# Mutating a nanobody against an AtuA-like ferredoxin-fold protein

An asparagine on a target loop marked this site, with the starting nanobody's framework and CDR3 gathered around it. Beside it lay strands bearing an arginine and several aromatic and aliphatic side chains. The target was an AtuA-like ferredoxin-fold domain-containing protein from Gammaproteobacteria. All structures and binding changes here were computed, not measured.

Target sequence: MEERLVNNTLHNYAHARAGDKGDRLSLGVFVYQDAHYPWLIQQLTAERVSEIFKHRGISNVTRYLLPNLKGVNLVIDDALQGGVNSALNLDGHGKTLSSLLLSMEVTPP

Starting nanobody: QLQLVESGGGLVQAGGSMRLSCAASRNRMGSPHGWHRQAPGKQRELVAKIQNFYMANADSVKGRFTISRDNTKNTVYLQMNSLKVEDTAVYYCAAMTLMKSSQYWGQGTQVTVSS

Predicted starting complex, target first:
Amino acid sequence: MEERLVNNTLHNYAHARAGDKGDRLSLGVFVYQDAHYPWLIQQLTAERVSEIFKHRGISNVTRYLLPNLKGVNLVIDDALQGGVNSALNLDGHGKTLSSLLLSMEVTPP
Amino acid sequence: QLQLVESGGGLVQAGGSMRLSCAASRNRMGSPHGWHRQAPGKQRELVAKIQNFYMANADSVKGRFTISRDNTKNTVYLQMNSLKVEDTAVYYCAAMTLMKSSQYWGQGTQVTVSS
Repeated sequence: MEERLVNNTLHNYAHARAGDKGDRLSLGVFVYQDAHYPWLIQQLTAERVSEIFKHRGISNVTRYLLPNLKGVNLVIDDALQGGVNSALNLDGHGKTLSSLLLSMEVTPP
Repeated sequence: QLQLVESGGGLVQAGGSMRLSCAASRNRMGSPHGWHRQAPGKQRELVAKIQNFYMANADSVKGRFTISRDNTKNTVYLQMNSLKVEDTAVYYCAAMTLMKSSQYWGQGTQVTVSS
């Protein structure tokens, strides 16, 4: 087996962004092709997201399906554990955490 | 609660153009928006969406419909060109918010394309 870089990541099939948040992190994920929405639901489970973020001391991941725009919203509790100042702006943390999520290895749709 | 109000529908001749507007009751410009339509006897279908810099259309309207947004007016638009009789439907504005994980719908506006 050739050694390979991870080529099939969520980034190839979807985009993500931090949402409007209060005291919790919200990450919205949206497929580029609407036909891939069932695949997104199958791949992007709360369990898998919890595994990706476990090193940050998260306490919970809740997944919401928002099919009117073929989206998934992930609400992640305590994603900023590990000493990061809670005053850091959304753009900095949202971009970093969105990129981490998008690096998830997936099976192609 | 976010409210969406559509306008701009009506009767248009095949081959013509029409622009629909969707006014939002408050500033949600970062939130995803889109347009669905429902023809008689058919299921509602997503025809266009806009999410920040990403815009997409359903294959059935590709090249003919364009979604856009005016952040200063809290309004999302659907420009419909080269209209066909099969585009006849009630068009619904759609939005979602990530903070509340909630979906929102407008009341709909009728578009009728005559041959």

Numbering is sequential along each chain and follows no antibody scheme. The asparagine was target N68, and the arginine, target R17, faced CDR1 and CDR2. Each round mutated the template, meaning the best design so far.

## Round 1: G30->S, M96->D, M99->I, S101->D

Scored against the starting design, this variant was predicted to bind far worse. The model could not place it reliably. In the template's CDR3, M96 lay against target F30, L66 and L69. Burying a charge in that hydrophobic patch was plausibly costly, though the other mutations may have contributed.

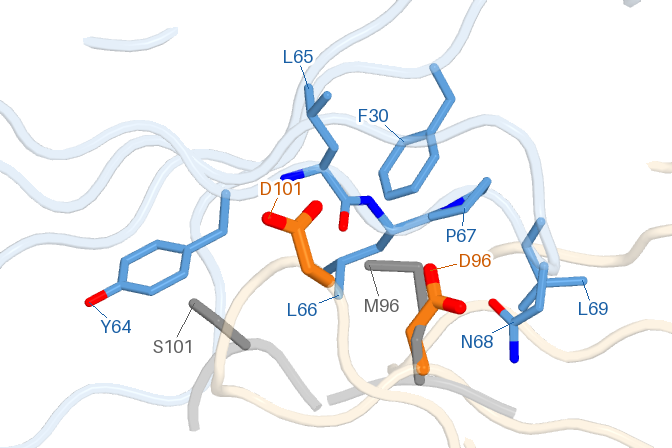
M96->D and S101->D laid onto the template's pose, with old side chains gray, new ones orange and target residues, including F30, Y64 and L66, blue. Here and below, any dashes link polar atoms that lie close in one sampled model; the description keeps to bonds found in a majority of the models.

## Round 2: S101->G, S102->K

According to the model, this CDR3 pair likely diminished binding greatly. No dependable pose emerged. Binder S101 had touched target Y64 and hydrogen-bonded to target N73, while binder S102 only grazed target L66. Glycine removed a hydroxyl and lysine brought charge near a leucine; either could have mattered.

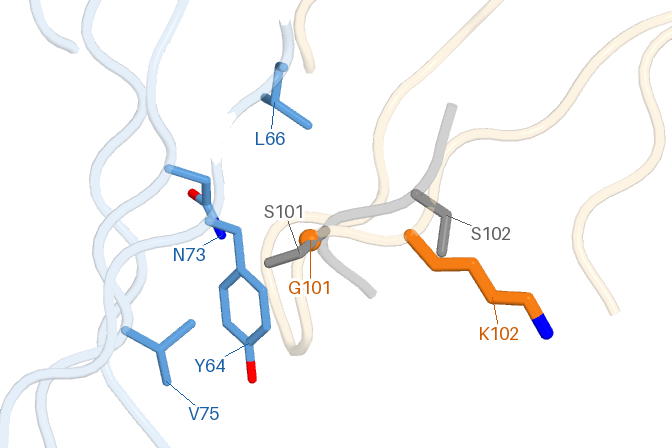
S101->G and S102->K beside target Y64, L66 and N73.

## Round 3: G30->H, P32->G, N52->P, S101->Y

In this variant, predicted recognition of the target was better, and it became the template. In CDR1, H30 kept the backbone hydrogen bond to target R17 and added contact with target D20, while G32 gave up proline's packing against target F30. In CDR2, P52 still touched target R17 without asparagine's hydrogen bond, and Q51 lost its bond to target H15. Binder Y101 rested on target Y64 and N73. With contacts both gained and lost, no single mutation could be credited.

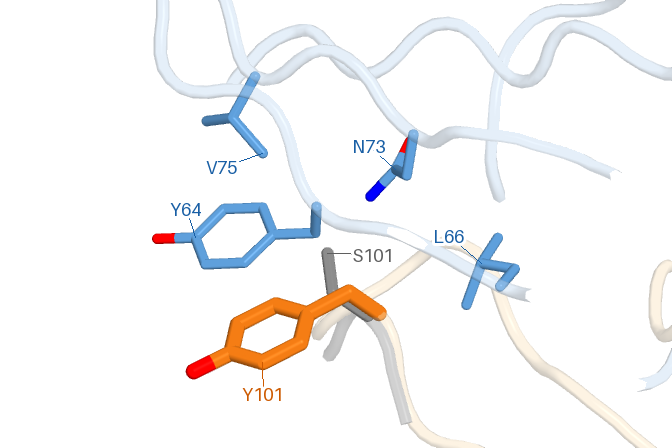
S101->Y among target Y64, L66, N73 and V75.

## Round 4: K100->Q

Binding was evaluated for K100->Q, which neither helped nor hurt in the prediction, so the template stayed. Neither side chain made lasting contact from this CDR3 position, which probably explains the indifference. Binder H30 gained a hydrogen bond to target R17 without evident benefit.

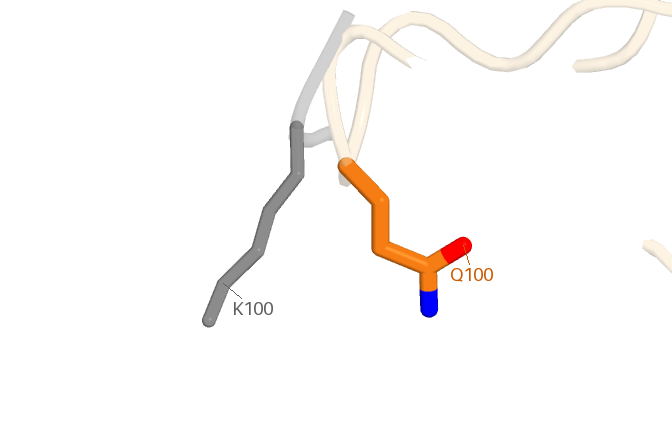
K100->Q, with no target residue close enough to draw.

## Round 5: L98->F, M99->T, Q103->L, Y104->N

When modeled, these CDR3 mutations appeared to impair binding severely, leaving the pose uncertain. Binder L98 had fitted against target R17, G19, G28 and N73, where phenylalanine may have been too bulky. Binder Q103 had hydrogen-bonded to the backbone of target N68, which a leucine side chain cannot do. The other two positions had made only glancing contact.

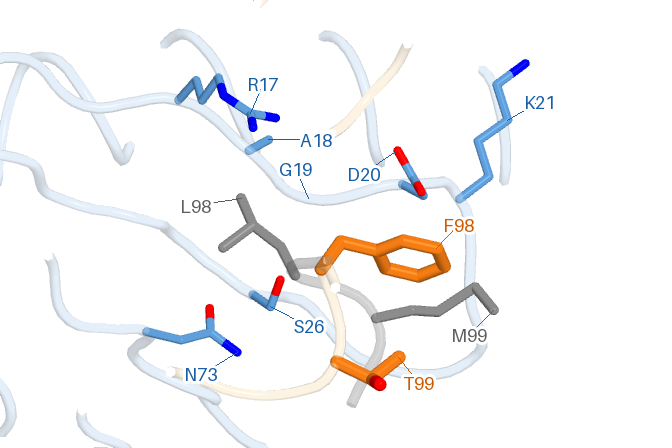
L98->F and M99->T laid onto the template's pose near target R17, G19, K21 and N73.

## Round 6: Q51->F, P52->S, L98->I, Y101->D

Compared with the template, this variant's predicted binding was judged about equivalent, and it was not kept. The pose shifted. Binder F51 lay against target G19, G28 and F30, while binder S52 and I98 lost their predecessors' packing on target R17. Binder D101 touched target Y64 and hydrogen-bonded to the backbone of target L65. Contact with target F30 also passed from binder M96 to K49, so gains may have offset losses.

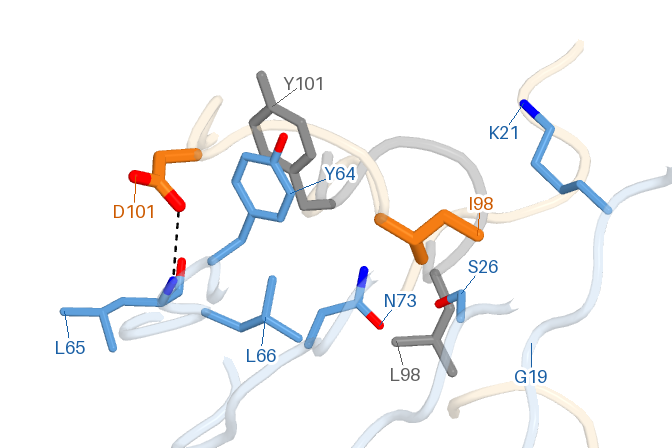
L98->I and Y101->D with target G19, Y64, L65 and N73.

## Round 7: G32->Q, Q103->S

The model indicated that this pair likely weakened binding sharply, and it gave no trustworthy pose. Binder Q103 had stretched along target L66, P67 and N68, a span serine was probably too short to cover. Glutamine at binder position 32 might also have crowded target R17 and L69, which glycine had only brushed.

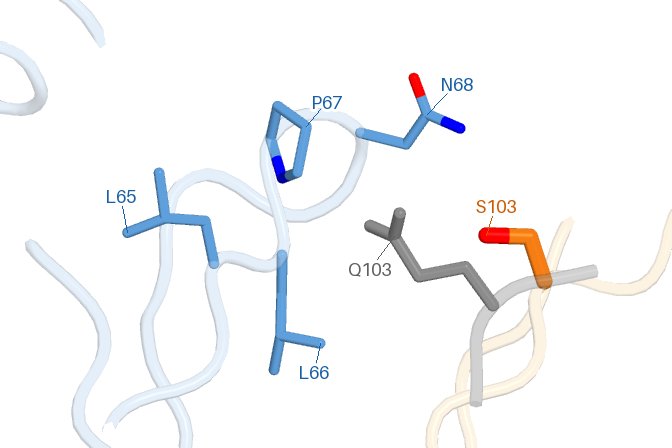
Q103->S beside target L66, P67 and N68.

## Round 8: L98->Q, Q103->W

With these mutations, computed recognition was far poorer, and the complex was unresolved. Glutamine put a polar amide where binder L98 had packed near target G19 and G28. Tryptophan replaced a slim hydrogen-bonding side chain beside target N68 with a bulky ring. Either could have unsettled CDR3.

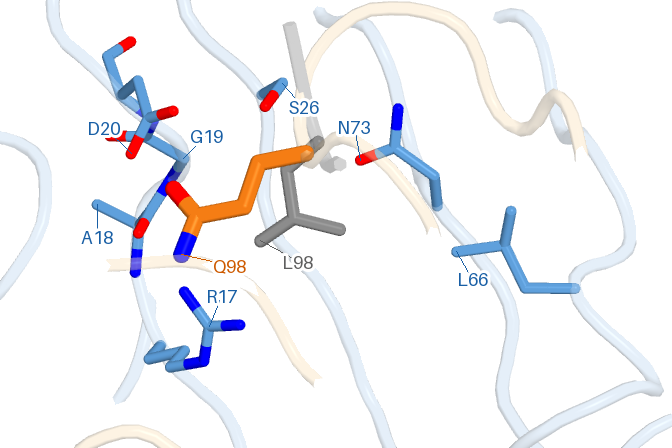
L98->Q laid onto the template's pose near target R17, G19 and N73.

## Round 9: H30->D, M99->A

On evaluation, this pair helped predicted binding, and both mutations were carried forward. Binder D30 kept the backbone bond to target R17 and the contact with target D20, adding a hydrogen bond to the latter's backbone. Binder A99 made no steady contact, but methionine had only skimmed target D20 and K21. The new bond may have helped despite the neighboring negative charges, although neither mutation was tested alone.

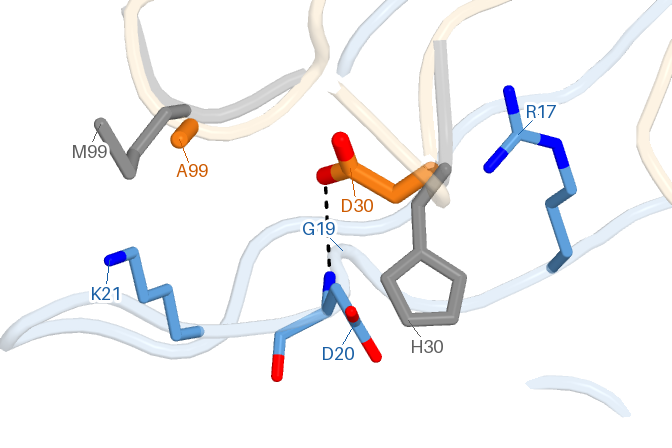
H30->D and M99->A near target R17, D20 and K21.

## Round 10: A95->V, Y104->H

This modeled pair appeared to damage binding badly, with no reliable placement on the target. Binder A95 and Y104 had both hydrogen-bonded to target N68 through their backbones. Such bonds need precise main-chain geometry, which a branched valine or a different ring may have disturbed.

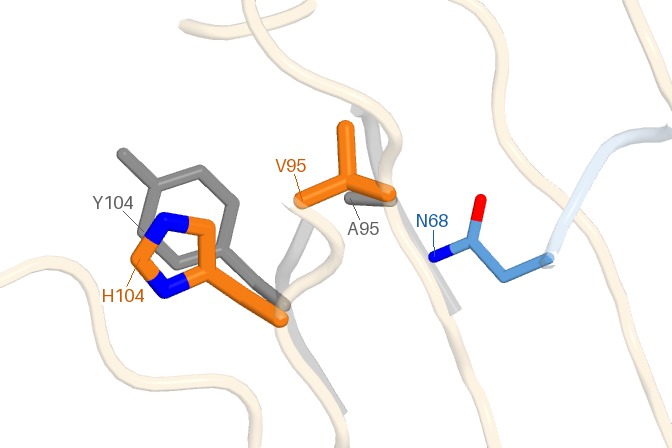
A95->V and Y104->H laid onto the template's pose around target N68.

## Round 11: G32->P, Q51->L, T97->N, S102->G

Against the template, this variant's computed binding was judged far worse, and its pose was uncertain. Binder Q51 had touched target H15 and F30 and hydrogen-bonded to target R17, whereas the other three positions made marginal contact. Losing the amide was one possible cause; reshaping the loops with proline and glycine was another.

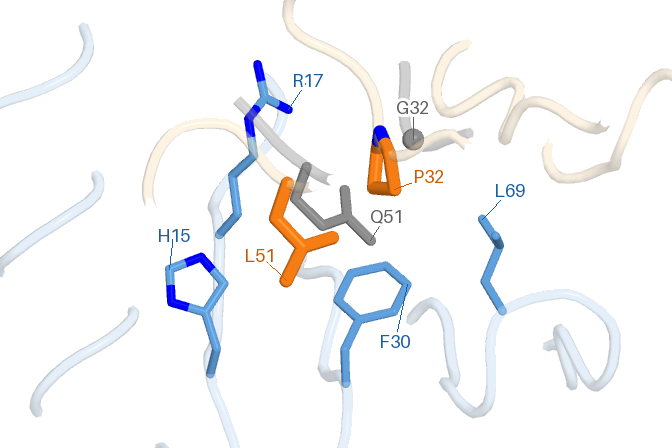
Q51->L and G32->P with target H15, R17, F30 and L69.

## Round 12: H33->V, Q51->Y, Y101->D, Q103->H

By the model's account, this set likely reduced binding steeply. No credible pose remained to show why. Binder H33 had scarcely reached target L69, and binder Y101 had lain on target Y64 and V75. Round 6 had tolerated an aromatic at binder position 51 together with D101, which cast some suspicion on losing Q103's fit against target N68.

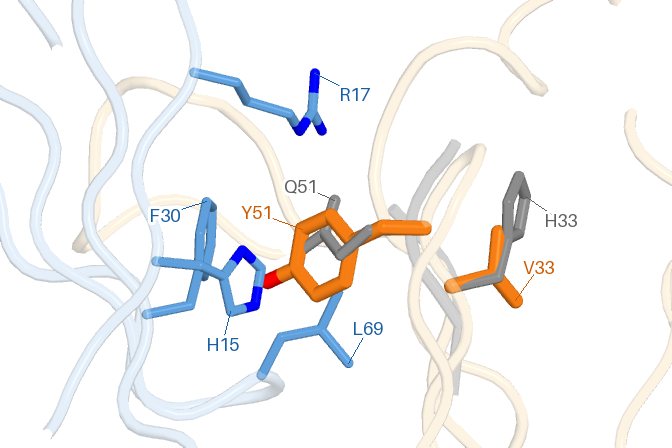
Q51->Y and H33->V laid onto the template's pose near target H15, R17, F30 and L69.

## Round 13: Q51->F, Y54->K, Y101->D, Q103->D

Predicted recognition was much poorer in this variant, which could not be placed with confidence. Binder F51 and D101 had been tolerated in round 6, pointing tentatively to the other mutations. Lysine removed the CDR2 ring that lay against target H15 and Y32, and aspartate, unlike glutamine, could not donate a side-chain hydrogen bond to the backbone of target N68.

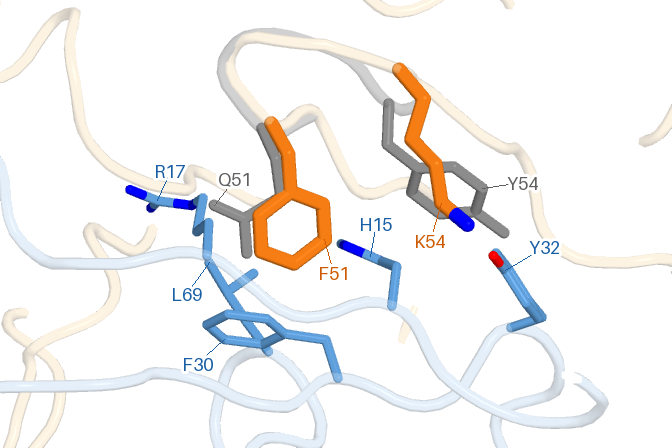
Q51->F and Y54->K laid onto the template's pose near target H15, F30 and Y32.

## Round 14: Y101->S

Evaluated alone, Y101->S helped predicted binding and entered the template. The restored serine gave up target V75, kept target Y64 and hydrogen-bonded to target N73. The backbone of binder L98 also switched its bond from target S26 to N73. These gains apparently outweighed losing binder D30's bond to target D20 and binder Q103's packing on target L66. In hindsight, round 3 probably owed its gain to mutations other than the tyrosine.

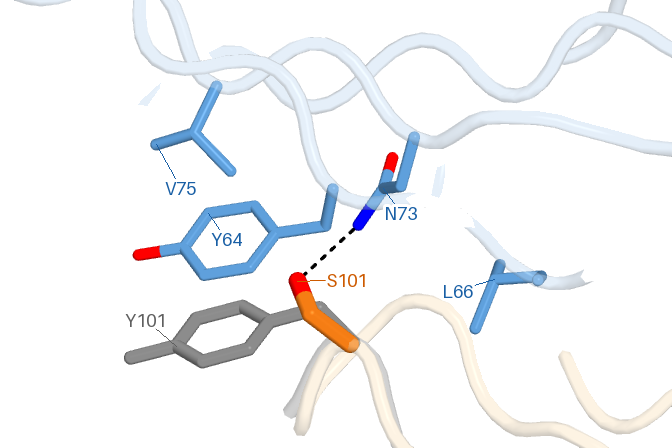
Y101->S among target Y64, L66, N73 and V75.

## Round 15: P52->S, Y54->K, M96->E, Q103->K

As modeled, this combination appeared to impair binding heavily and yielded no convincing pose. It removed binder P52 from beside target R17 and put charges at three other packing positions. Glutamate facing target F30, L66 and L69 seemed especially ill suited, echoing round 1, but its effect was not isolated.

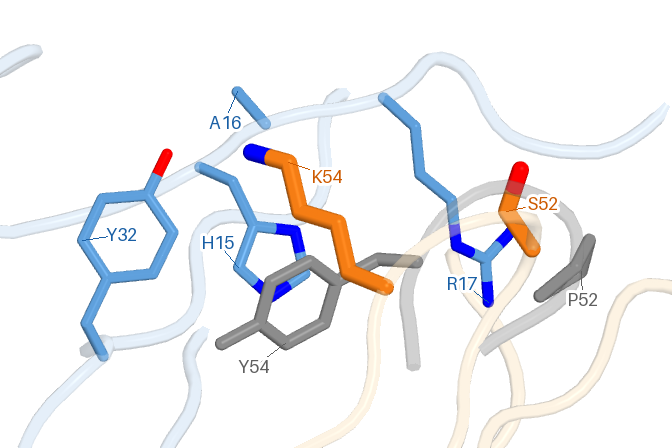
Y54->K and P52->S laid onto the template's pose near target H15, R17 and Y32.

## Round 16: Y54->L

Scored against the template, Y54->L was predicted to bind far worse. Leucine still touched target Y32 but no longer reached target H15. The losses spread: binder Q51 also left target H15, and binder Q51 and D30 lost their hydrogen bonds to target R17, although binder F53 gained contact with it. The flat tyrosine ring therefore seemed to support the neighboring contacts as well as its own.

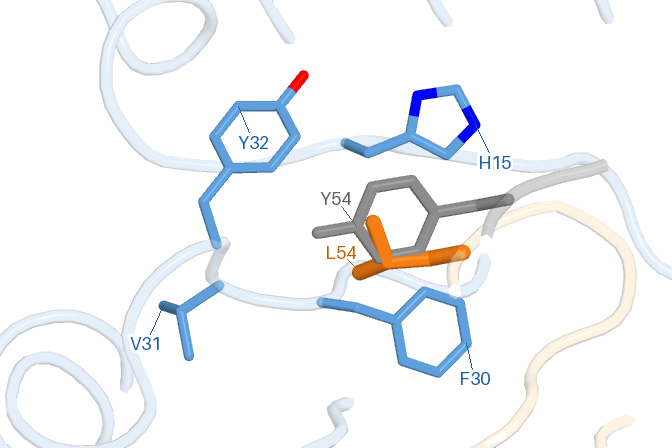
Y54->L beside target H15, F30, V31 and Y32.

## Round 17: S101->Q

The model suggested that S101->Q likely diminished binding, so serine stayed. Like the earlier tyrosine, glutamine lay on target Y64 and V75 without bonding to target N73, and the backbone bond of binder L98 moved back from target N73 to S26. Both larger side chains seemed to trade a favorable polar arrangement for less useful packing.

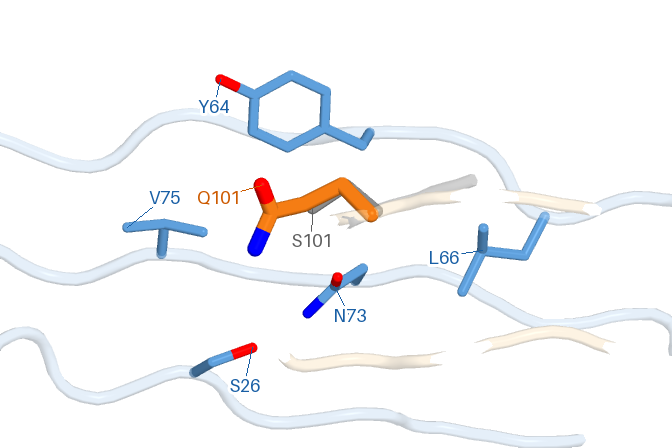
S101->Q with target S26, Y64, N73 and V75.

## The final design: G30->D, P32->G, N52->P, M99->A

The best design came from round 14. It was predicted to bind far better than the start, with a confidently modeled interface.

Final nanobody: QLQLVESGGGLVQAGGSMRLSCAASRNRMDSGHGWHRQAPGKQRELVAKIQPFYMANADSVKGRFTISRDNTKNTVYLQMNSLKVEDTAVYYCAAMTLAKSSQYWGQGTQVTVSS

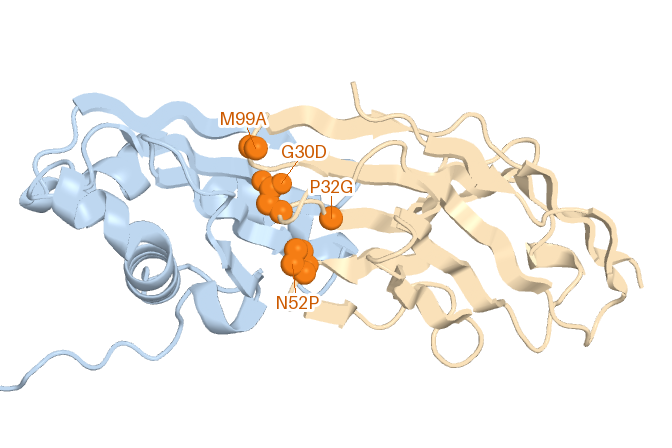
The whole final complex, with the target pale blue, the binder pale orange and side chains that differ from the start as orange spheres.

## What this target wants from a binder

The predictions favored enclosing target N68 with binder H36, A94, Q103 and W105, backed by main-chain hydrogen bonds from A95 and Y104. Every variant replacing binder Q103 fared far worse, though always alongside other mutations. Nearby, binder L46 covered target L69 and K70, and binder K49 formed a salt bridge with target D34; neither was varied.

Across the strands, the model favored hydrophobic side chains at binder positions 96 and 98, and a small hydroxyl at 101 to bond with target N73. It preferred tyrosine at binder position 54, spanning target H15 and Y32, while binder D30, Q51 and P52 engaged target R17. Single mutations gave the clearest evidence for Y54 and S101, and binder positions 99 and 100 seemed to need no steady contact.

The predictions argued against leucine at binder position 54 and large side chains at 101. More tentatively, they discouraged charge at 54 or 96, polarity or extra bulk at 98, and disturbing the residues around target N68.